# Mutating a nanobody against a Kribbella DUF222 protein

A helical glutamine stands out at the binding site of the DUF222 domain-containing protein from Kribbella, a polar side chain beside a stripe of leucine, valine and isoleucine. The starting nanobody meets it with a tyrosine, an isoleucine and a tryptophan. All structures and binding effects here are computed, not measured.

Target sequence: MDDRAVETMSGDELLSDADVIETAIEELLARRHQVIRRLDEIRYAEEIGAHDTARLIEKRYRLDPTEARRRVRLALALPKHPTVAAALAAPGHDLPDDAVVLSSAQADAIVSALEKLPQRANIPVEELDAAAGAMVEAARHMNPSDLRSLGEQVRNILDTDGPEPREAAARAREEVWVKKADDGVKFGGYLAGENAEKLQTVL

Starting nanobody: QVQLQESGGGLVQPGGSLRLSCAASGSTSGILAMGWYRQAPGKQREPVAISLPQGIAMYAEPVKGRFTISRDNAQNKVYLQMNSLKPEDTAVYYCWLKQRGSSGGSWGQGTQVTVSS

Predicted starting complex, target first:
Amino acid sequence: MDDRAVETMSGDELLSDADVIETAIEELLARRHQVIRRLDEIRYAEEIGAHDTARLIEKRYRLDPTEARRRVRLALALPKHPTVAAALAAPGHDLPDDAVVLSSAQADAIVSALEKLPQRANIPVEELDAAAGAMVEAARHMNPSDLRSLGEQVRNILDTDGPEPREAAARAREEVWVKKADDGVKFGGYLAGENAEKLQTVL
Amino acid sequence: QVQLQESGGGLVQPGGSLRLSCAASGSTSGILAMGWYRQAPGKQREPVAISLPQGIAMYAEPVKGRFTISRDNAQNKVYLQMNSLKPEDTAVYYCWLKQRGSSGGSWGQGTQVTVSS
Repeated sequence: MDDRAVETMSGDELLSDADVIETAIEELLARRHQVIRRLDEIRYAEEIGAHDTARLIEKRYRLDPTEARRRVRLALALPKHPTVAAALAAPGHDLPDDAVVLSSAQADAIVSALEKLPQRANIPVEELDAAAGAMVEAARHMNPSDLRSLGEQVRNILDTDGPEPREAAARAREEVWVKKADDGVKFGGYLAGENAEKLQTVL
Repeated sequence: QVQLQESGGGLVQPGGSLRLSCAASGSTSGILAMGWYRQAPGKQREPVAISLPQGIAMYAEPVKGRFTISRDNAQNKVYLQMNSLKPEDTAVYYCWLKQRGSSGGSWGQGTQVTVSS
């Protein structure tokens, strides 16, 4: 990395340094996935008295709970998708000059999309790997949001039963949470069908 | 605002072939993916094929080996070559595309394909 004062650098020099910085960040993130996965495998959090790996890193690094869980979820999911894992920027890995190198955010989008396939779909490993490869190639031109949207279409193609009936899919998305706040409660979520009608009745 | 227009549908005998075409017009910048869905009477719309950049294609299981998707990026067109057609391929076929930054993509009006003796 260039360590000159940024005020002395031209636009071209700043952009070149930004490229170097982005590469270094992505390599560190790839390493962090490996570290988190291994901490979870050996159950180190539980060994030292934390509830689990997500809780350990949440407290240690003062992360939001959802971010801590996201990091662990991604770290544990990557080995299940070797085509995606192989495309991450990792120190010391030789990749062909024309190979796609994923950012951690792109890998998260791909893996998260494929992890949403229901087990009932029983996708052969070869088809899942081919789909992952297609999404890795698409990442050459797509940001994480585009990859998530593409992933919906890829799931539709892979799930031979097609989308669930509208009512059943809505019920599968049901969730409700309640938190104590100040002099009352906060709540939120999504209800469908008869449960939505019940809520509307009491409001 | 992108507009999609399908063409090439019609009546064909089992075992026959058809080639569907879809042209994108209007705000066509940033097209990332194009594809085809179909909807048979009384059924939900189902995916058929997706064309991705660099010639990568994905196909639903019922059409693998029989249908081929291709793109003409210069003209913003996508094609579906349908061979060895079966009565169960009878449906309205919809063109779909995904643009950078959009959610859900854009849909065409559909073209009828009927496979019967």

Numbering runs sequentially along each chain, not by an antibody scheme. CDR1 to CDR3 are the nanobody's variable loops.

## L52F and R100H

What happens with phenylalanine in CDR2 and histidine in CDR3?

Prediction: The mutant is predicted to bind better than the start and becomes the running best. Phe52 keeps leucine's contacts with target Ala134 and Leu150 and also reaches Val154, perhaps filling this hydrophobic patch more fully. His100 hydrogen-bonds to target Asp146, whereas arginine bonded to the His141 backbone. Either mutation could be responsible.

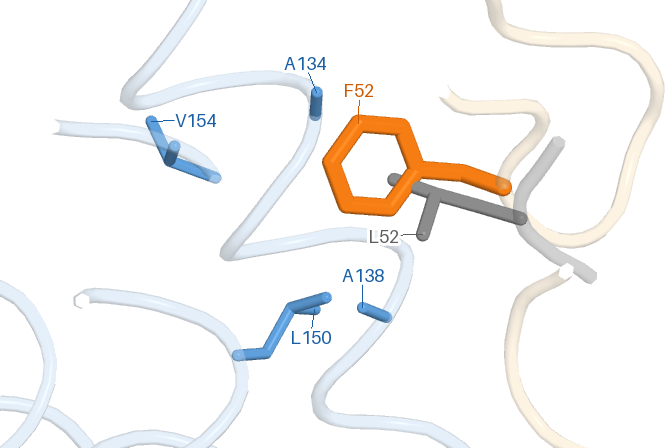
L52F beside target Ala134, Ala138, Leu150 and Val154, with the old side chain gray, the new one orange and target residues blue. Each close-up shows one of several predicted models, with close polar atoms joined by dashes; the text follows the consensus of the predictions, so the two can differ.

## Q54E and K98L

How do a glutamate in CDR2 and a leucine in CDR3 fare?

Prediction: Predicted affinity rises, and both mutations carry forward. Gln54 only grazed target Glu137, but Glu54 hydrogen-bonds to His141. Leu98 trades lysine's salt bridge with target Asp146 for packing against Ser149 and Leu150, while binder Pro53 gains target Met142. Together, the new contacts apparently outweigh the lost charge pair.

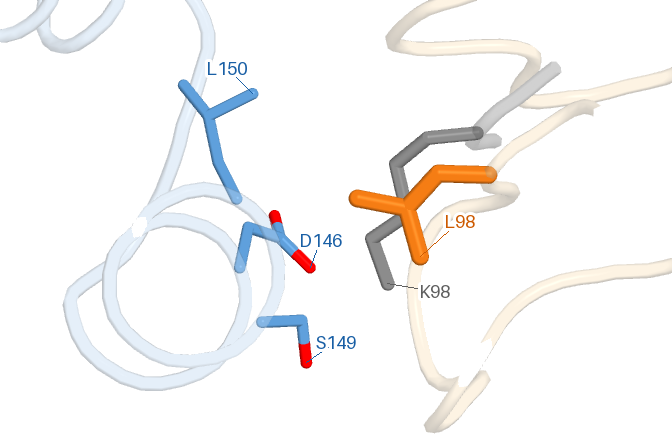
K98L with target Asp146, Ser149 and Leu150.

## L32W and G104Y

What do aromatic rings in CDR1 and CDR3 do?

Prediction: The predicted effect is strongly negative. Leu32 rested against target Met142 and Asp146, and Gly104 skimmed Gln153. The mutant cannot be placed reliably on the target, so crowding by the larger side chains is only a guess.

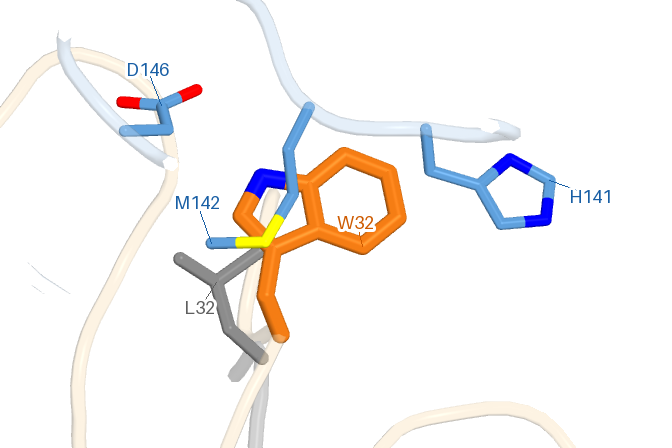
L32W with target His141, Met142 and Asp146.

## S102R

Does replacing this CDR3 serine with arginine matter?

Prediction: Predicted affinity is essentially unchanged, and Ser102 stays. Both side chains merely brush target Ser149, so the added charge seems to find no partner.

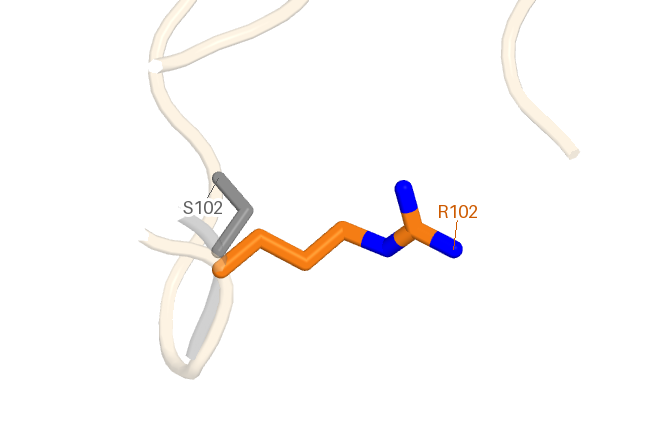
S102R, with no target residue near enough to draw.

## I50F and G104L

What follows from phenylalanine in CDR2 and leucine in CDR3?

Prediction: The mutant is predicted to bind about as well as the running best and is not adopted. Phe50 covers target Gln153 and Ile157 as isoleucine did. Leu104 makes no lasting contact, where glycine grazed Gln153. Binder Tyr37 loses its hydrogen bond to target Asn156, and binder Ile56 leaves Glu137, at no evident net cost.

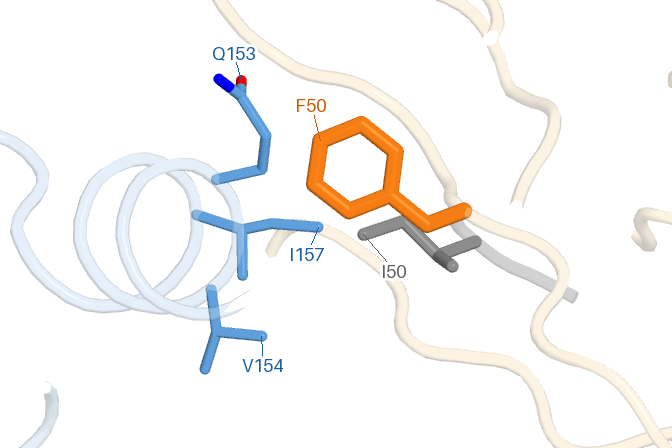
I50F with target Gln153, Val154 and Ile157.

## G105L

What if the next CDR3 glycine becomes leucine?

Prediction: Predicted affinity increases, making this the running best. Gly105 had no stable partner, whereas Leu105 lies against target Gln153. Binder Ile50, Phe52 and Pro53 also pick up target Val154, Met135 and Ala138, respectively, suggesting that this single mutation helps CDR2 settle too.

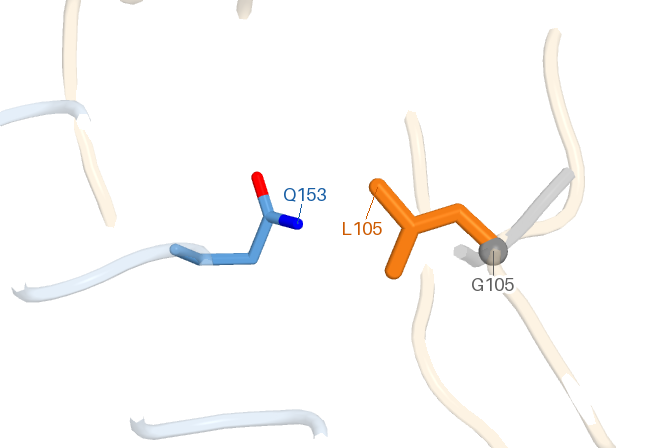
G105L with target Gln153.

## I50R and M58I

How does CDR2 respond to arginine and isoleucine?

Prediction: Predicted affinity falls sharply. Ile50 contacted target Gln153, Val154 and Ile157, while Met58 spanned Ala131, Val154, Ile157 and Leu158. No dependable arrangement emerges for the mutant. Burying a charge on this largely nonpolar surface is plausibly costly, though the branched Ile58 may also contribute.

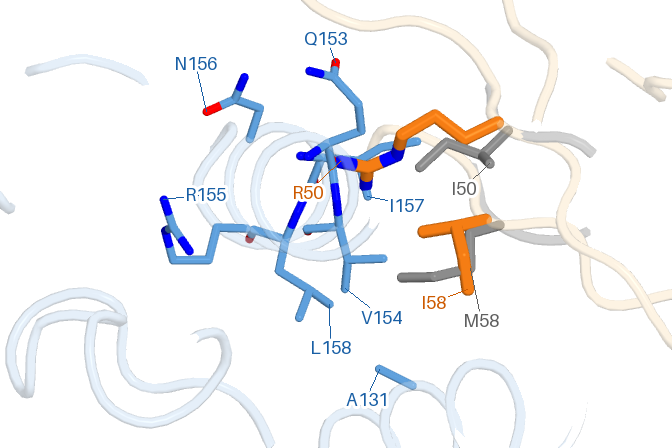
I50R and M58I laid onto the earlier design's pose, with target Ala131 and Gln153 through Leu158.

## L32V and L105S

What comes of shortening leucines in CDR1 and CDR3?

Prediction: This mutant is predicted to bind worse. Val32 keeps target Met142 but loses Asp146, which also loses its hydrogen bond to the binder's Gly101 backbone. Ser105 hydrogen-bonds to target Gln153 in place of leucine's packing, apparently too little to compensate.

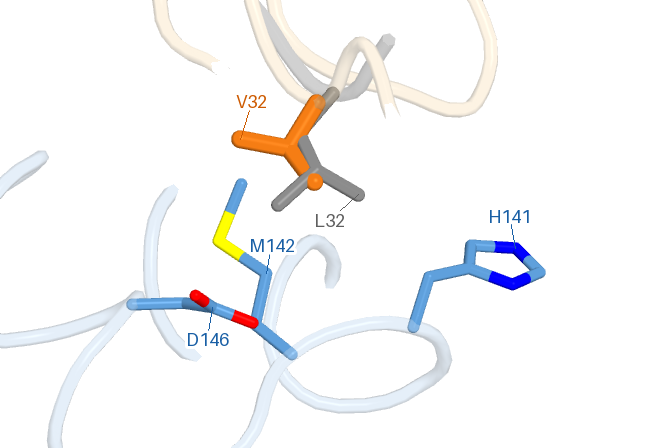
L32V with target His141, Met142 and Asp146.

## Y59I

Does swapping a CDR2 tyrosine for isoleucine change anything?

Prediction: The predicted effect is neutral, so Tyr59 remains. Either residue has only marginal contact with target Ile157. Nearby shifts seem to cancel: binder Pro53 exchanges target Ala138 for His141, binder Ala60 gains Ile157, and binder Phe52 loses Met135.

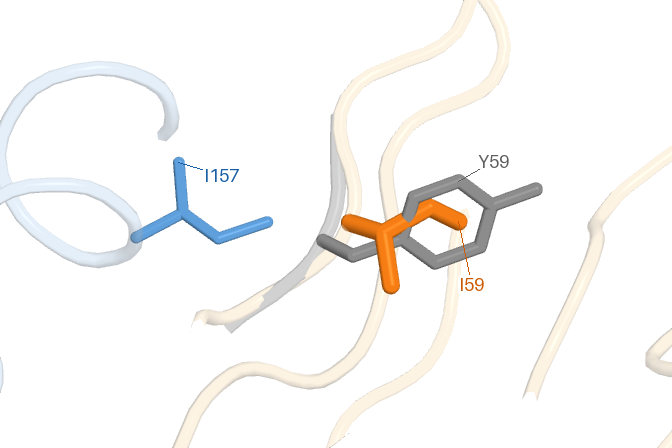
Y59I with target Ile157.

## E54D and M58F

What about a shorter acid and an aromatic ring in CDR2?

Prediction: Predicted affinity decreases. Asp54 lacks glutamate's hydrogen bond to target His141 and sits near Glu137, where like charges may repel. Phe58 gains target Ala130 and Ala134 but gives up Val154 and Leu158. Binder Ile50 also loses target Gln153 and Val154, so the cost may extend beyond the mutated positions.

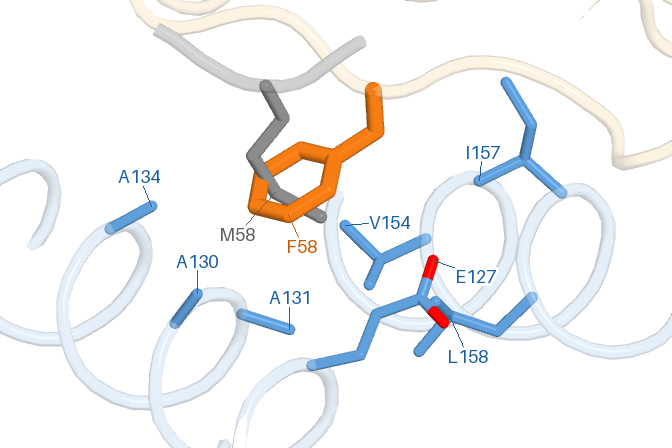
M58F amid target residues including Ala130, Ala131, Ala134, Val154 and Leu158.

## M58W and H100R

How does tryptophan in CDR2 combine with restoring arginine in CDR3?

Prediction: The mutant is predicted to bind far worse. Arg100 turns histidine's hydrogen bond with target Asp146 into a salt bridge. Trp58 reaches target Glu127 and Ala130 but leaves Val154 and Ile157. The nanobody shifts: its framework Arg45 gains contacts, while its Tyr37 loses the hydrogen bonds to target Gln153 and Asn156. The bulky indole may force this movement.

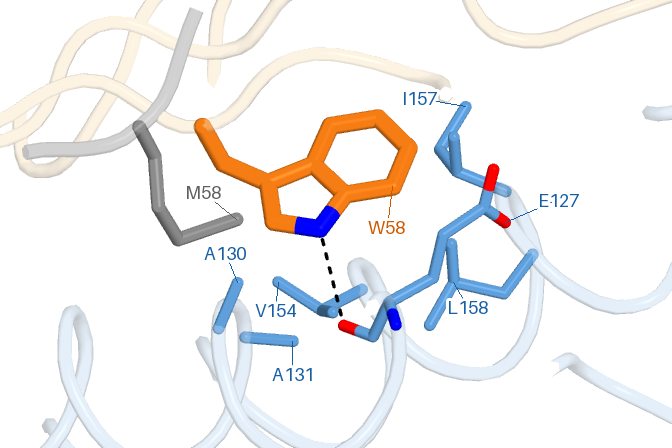
M58W with target Glu127, Ala130, Ala131, Val154, Ile157 and Leu158.

## I50V and W96H

What do smaller side chains at these CDR2 and CDR3 positions bring?

Prediction: The predicted effect is negative. Val50 retains target Ile157 but no longer reaches Gln153 or Val154, and His96 scarcely meets Gln153, against which tryptophan packed. Thinner coverage of this helix is a likely cause.

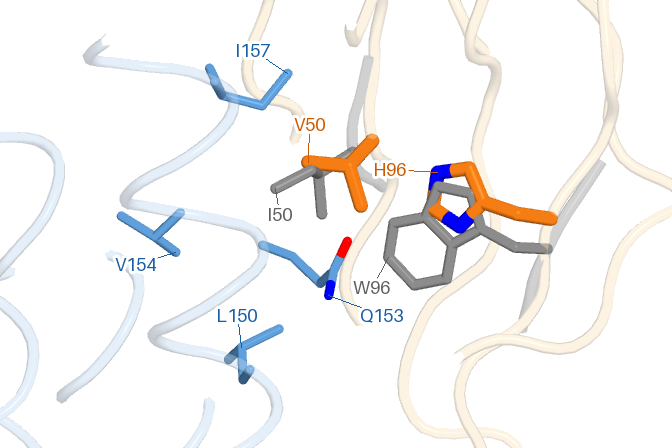
I50V and W96H with target Leu150, Gln153, Val154 and Ile157.

## I50T and H100T

How does threonine do in both CDR2 and CDR3?

Prediction: Predicted affinity falls. Small, polar Thr50 reduces isoleucine's packing to a glancing contact with target Ile157. Thr100 preserves histidine's hydrogen bond to target Asp146, but neighbouring binder Gly101 loses its own. Both losses could matter.

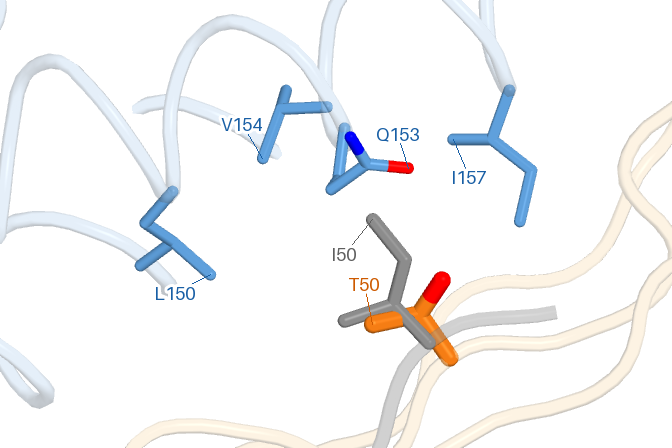
I50T with target Leu150, Gln153, Val154 and Ile157.

## L32R and M58F

What if arginine in CDR1 accompanies phenylalanine in CDR2?

Prediction: The pair is predicted to bind worse. Arg32 keeps leucine's contact with target Met142, hydrogen-bonds to the His141 backbone and forms a salt bridge with Asp146. However, Phe58 abandons target Val154, Ile157 and Leu158, and binder Pro53 loses Ala138 and Met142. The polar gains seem not to repay the lost packing.

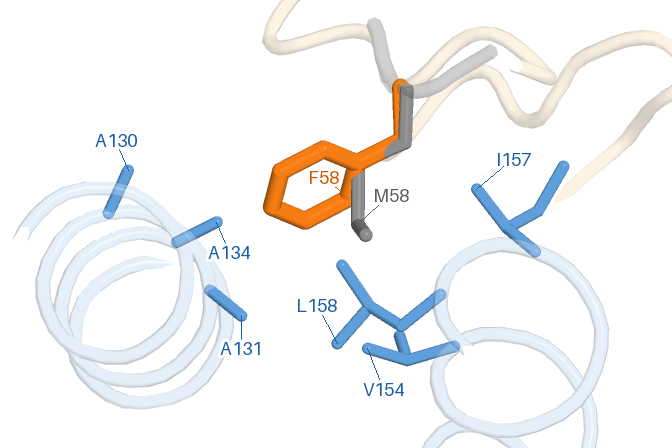
M58F with target Ala130, Ala131, Ala134, Val154, Ile157 and Leu158.

## F52P and L98R

What results from proline in CDR2 and arginine in CDR3?

Prediction: Predicted affinity decreases. Phe52 covered target Ala134, Met135, Leu150 and Val154, whereas proline just grazes Ala138. Binder Ile56 loses its packing as well. Arg98 forms a salt bridge with target Asp146 and keeps Ser149 but loses Leu150. Uncovering the hydrophobic patch probably explains the result.

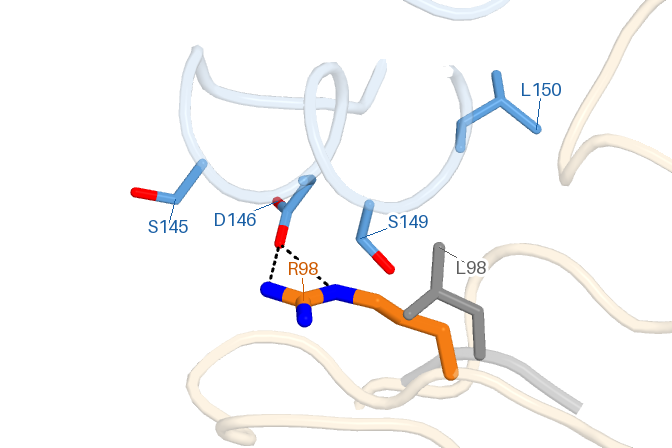
L98R with target Ser145, Asp146, Ser149 and Leu150.

## What does this target want from a binder?

The best design overall carries L52F, Q54E, K98L, R100H and G105L, and is predicted to bind far better than the start, with a confidently modelled interface.

Final nanobody: QVQLQESGGGLVQPGGSLRLSCAASGSTSGILAMGWYRQAPGKQREPVAISFPEGIAMYAEPVKGRFTISRDNAQNKVYLQMNSLKPEDTAVYYCWLLQHGSSGLSWGQGTQVTVSS

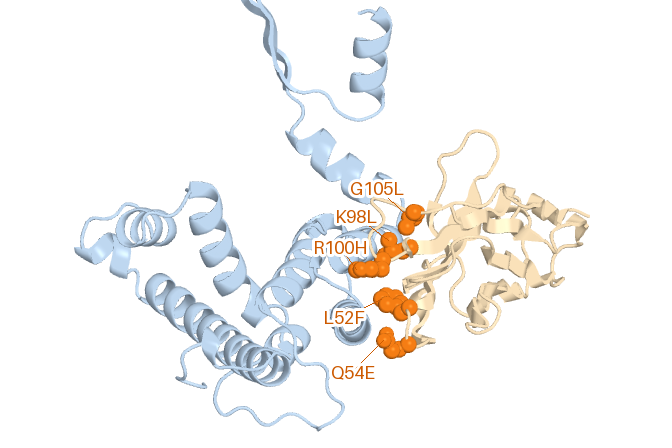
The final complex, with the target pale blue, the binder pale orange and side chains that differ from the start as orange spheres.

The predictions favor hydrophobic coverage of the target's helices: binder Phe52 over Ala134, Met135, Leu150 and Val154, flexible Met58 across Ala131, Val154, Ile157 and Leu158, and Leu98 against Ser149 and Leu150. Around target Gln153, they favor sizeable nonpolar side chains at binder positions 50, 96 and 105, alongside Tyr37's hydrogen bond. Only Leu105 has its benefit isolated, since the other retained mutations arrive in pairs.

At the polar edge, the favored design hydrogen-bonds to target His141 through Glu54, and to target Asp146 through His100 and the Gly101 backbone, with binder Leu32 packed alongside.

On the evidence of paired mutations, the predictions discourage small or charged residues at binder position 50, aromatic rings at 58, proline at 52 and replacing Leu32. Mutants that gain a salt bridge to Asp146 while shedding hydrophobic packing are consistently predicted to bind worse.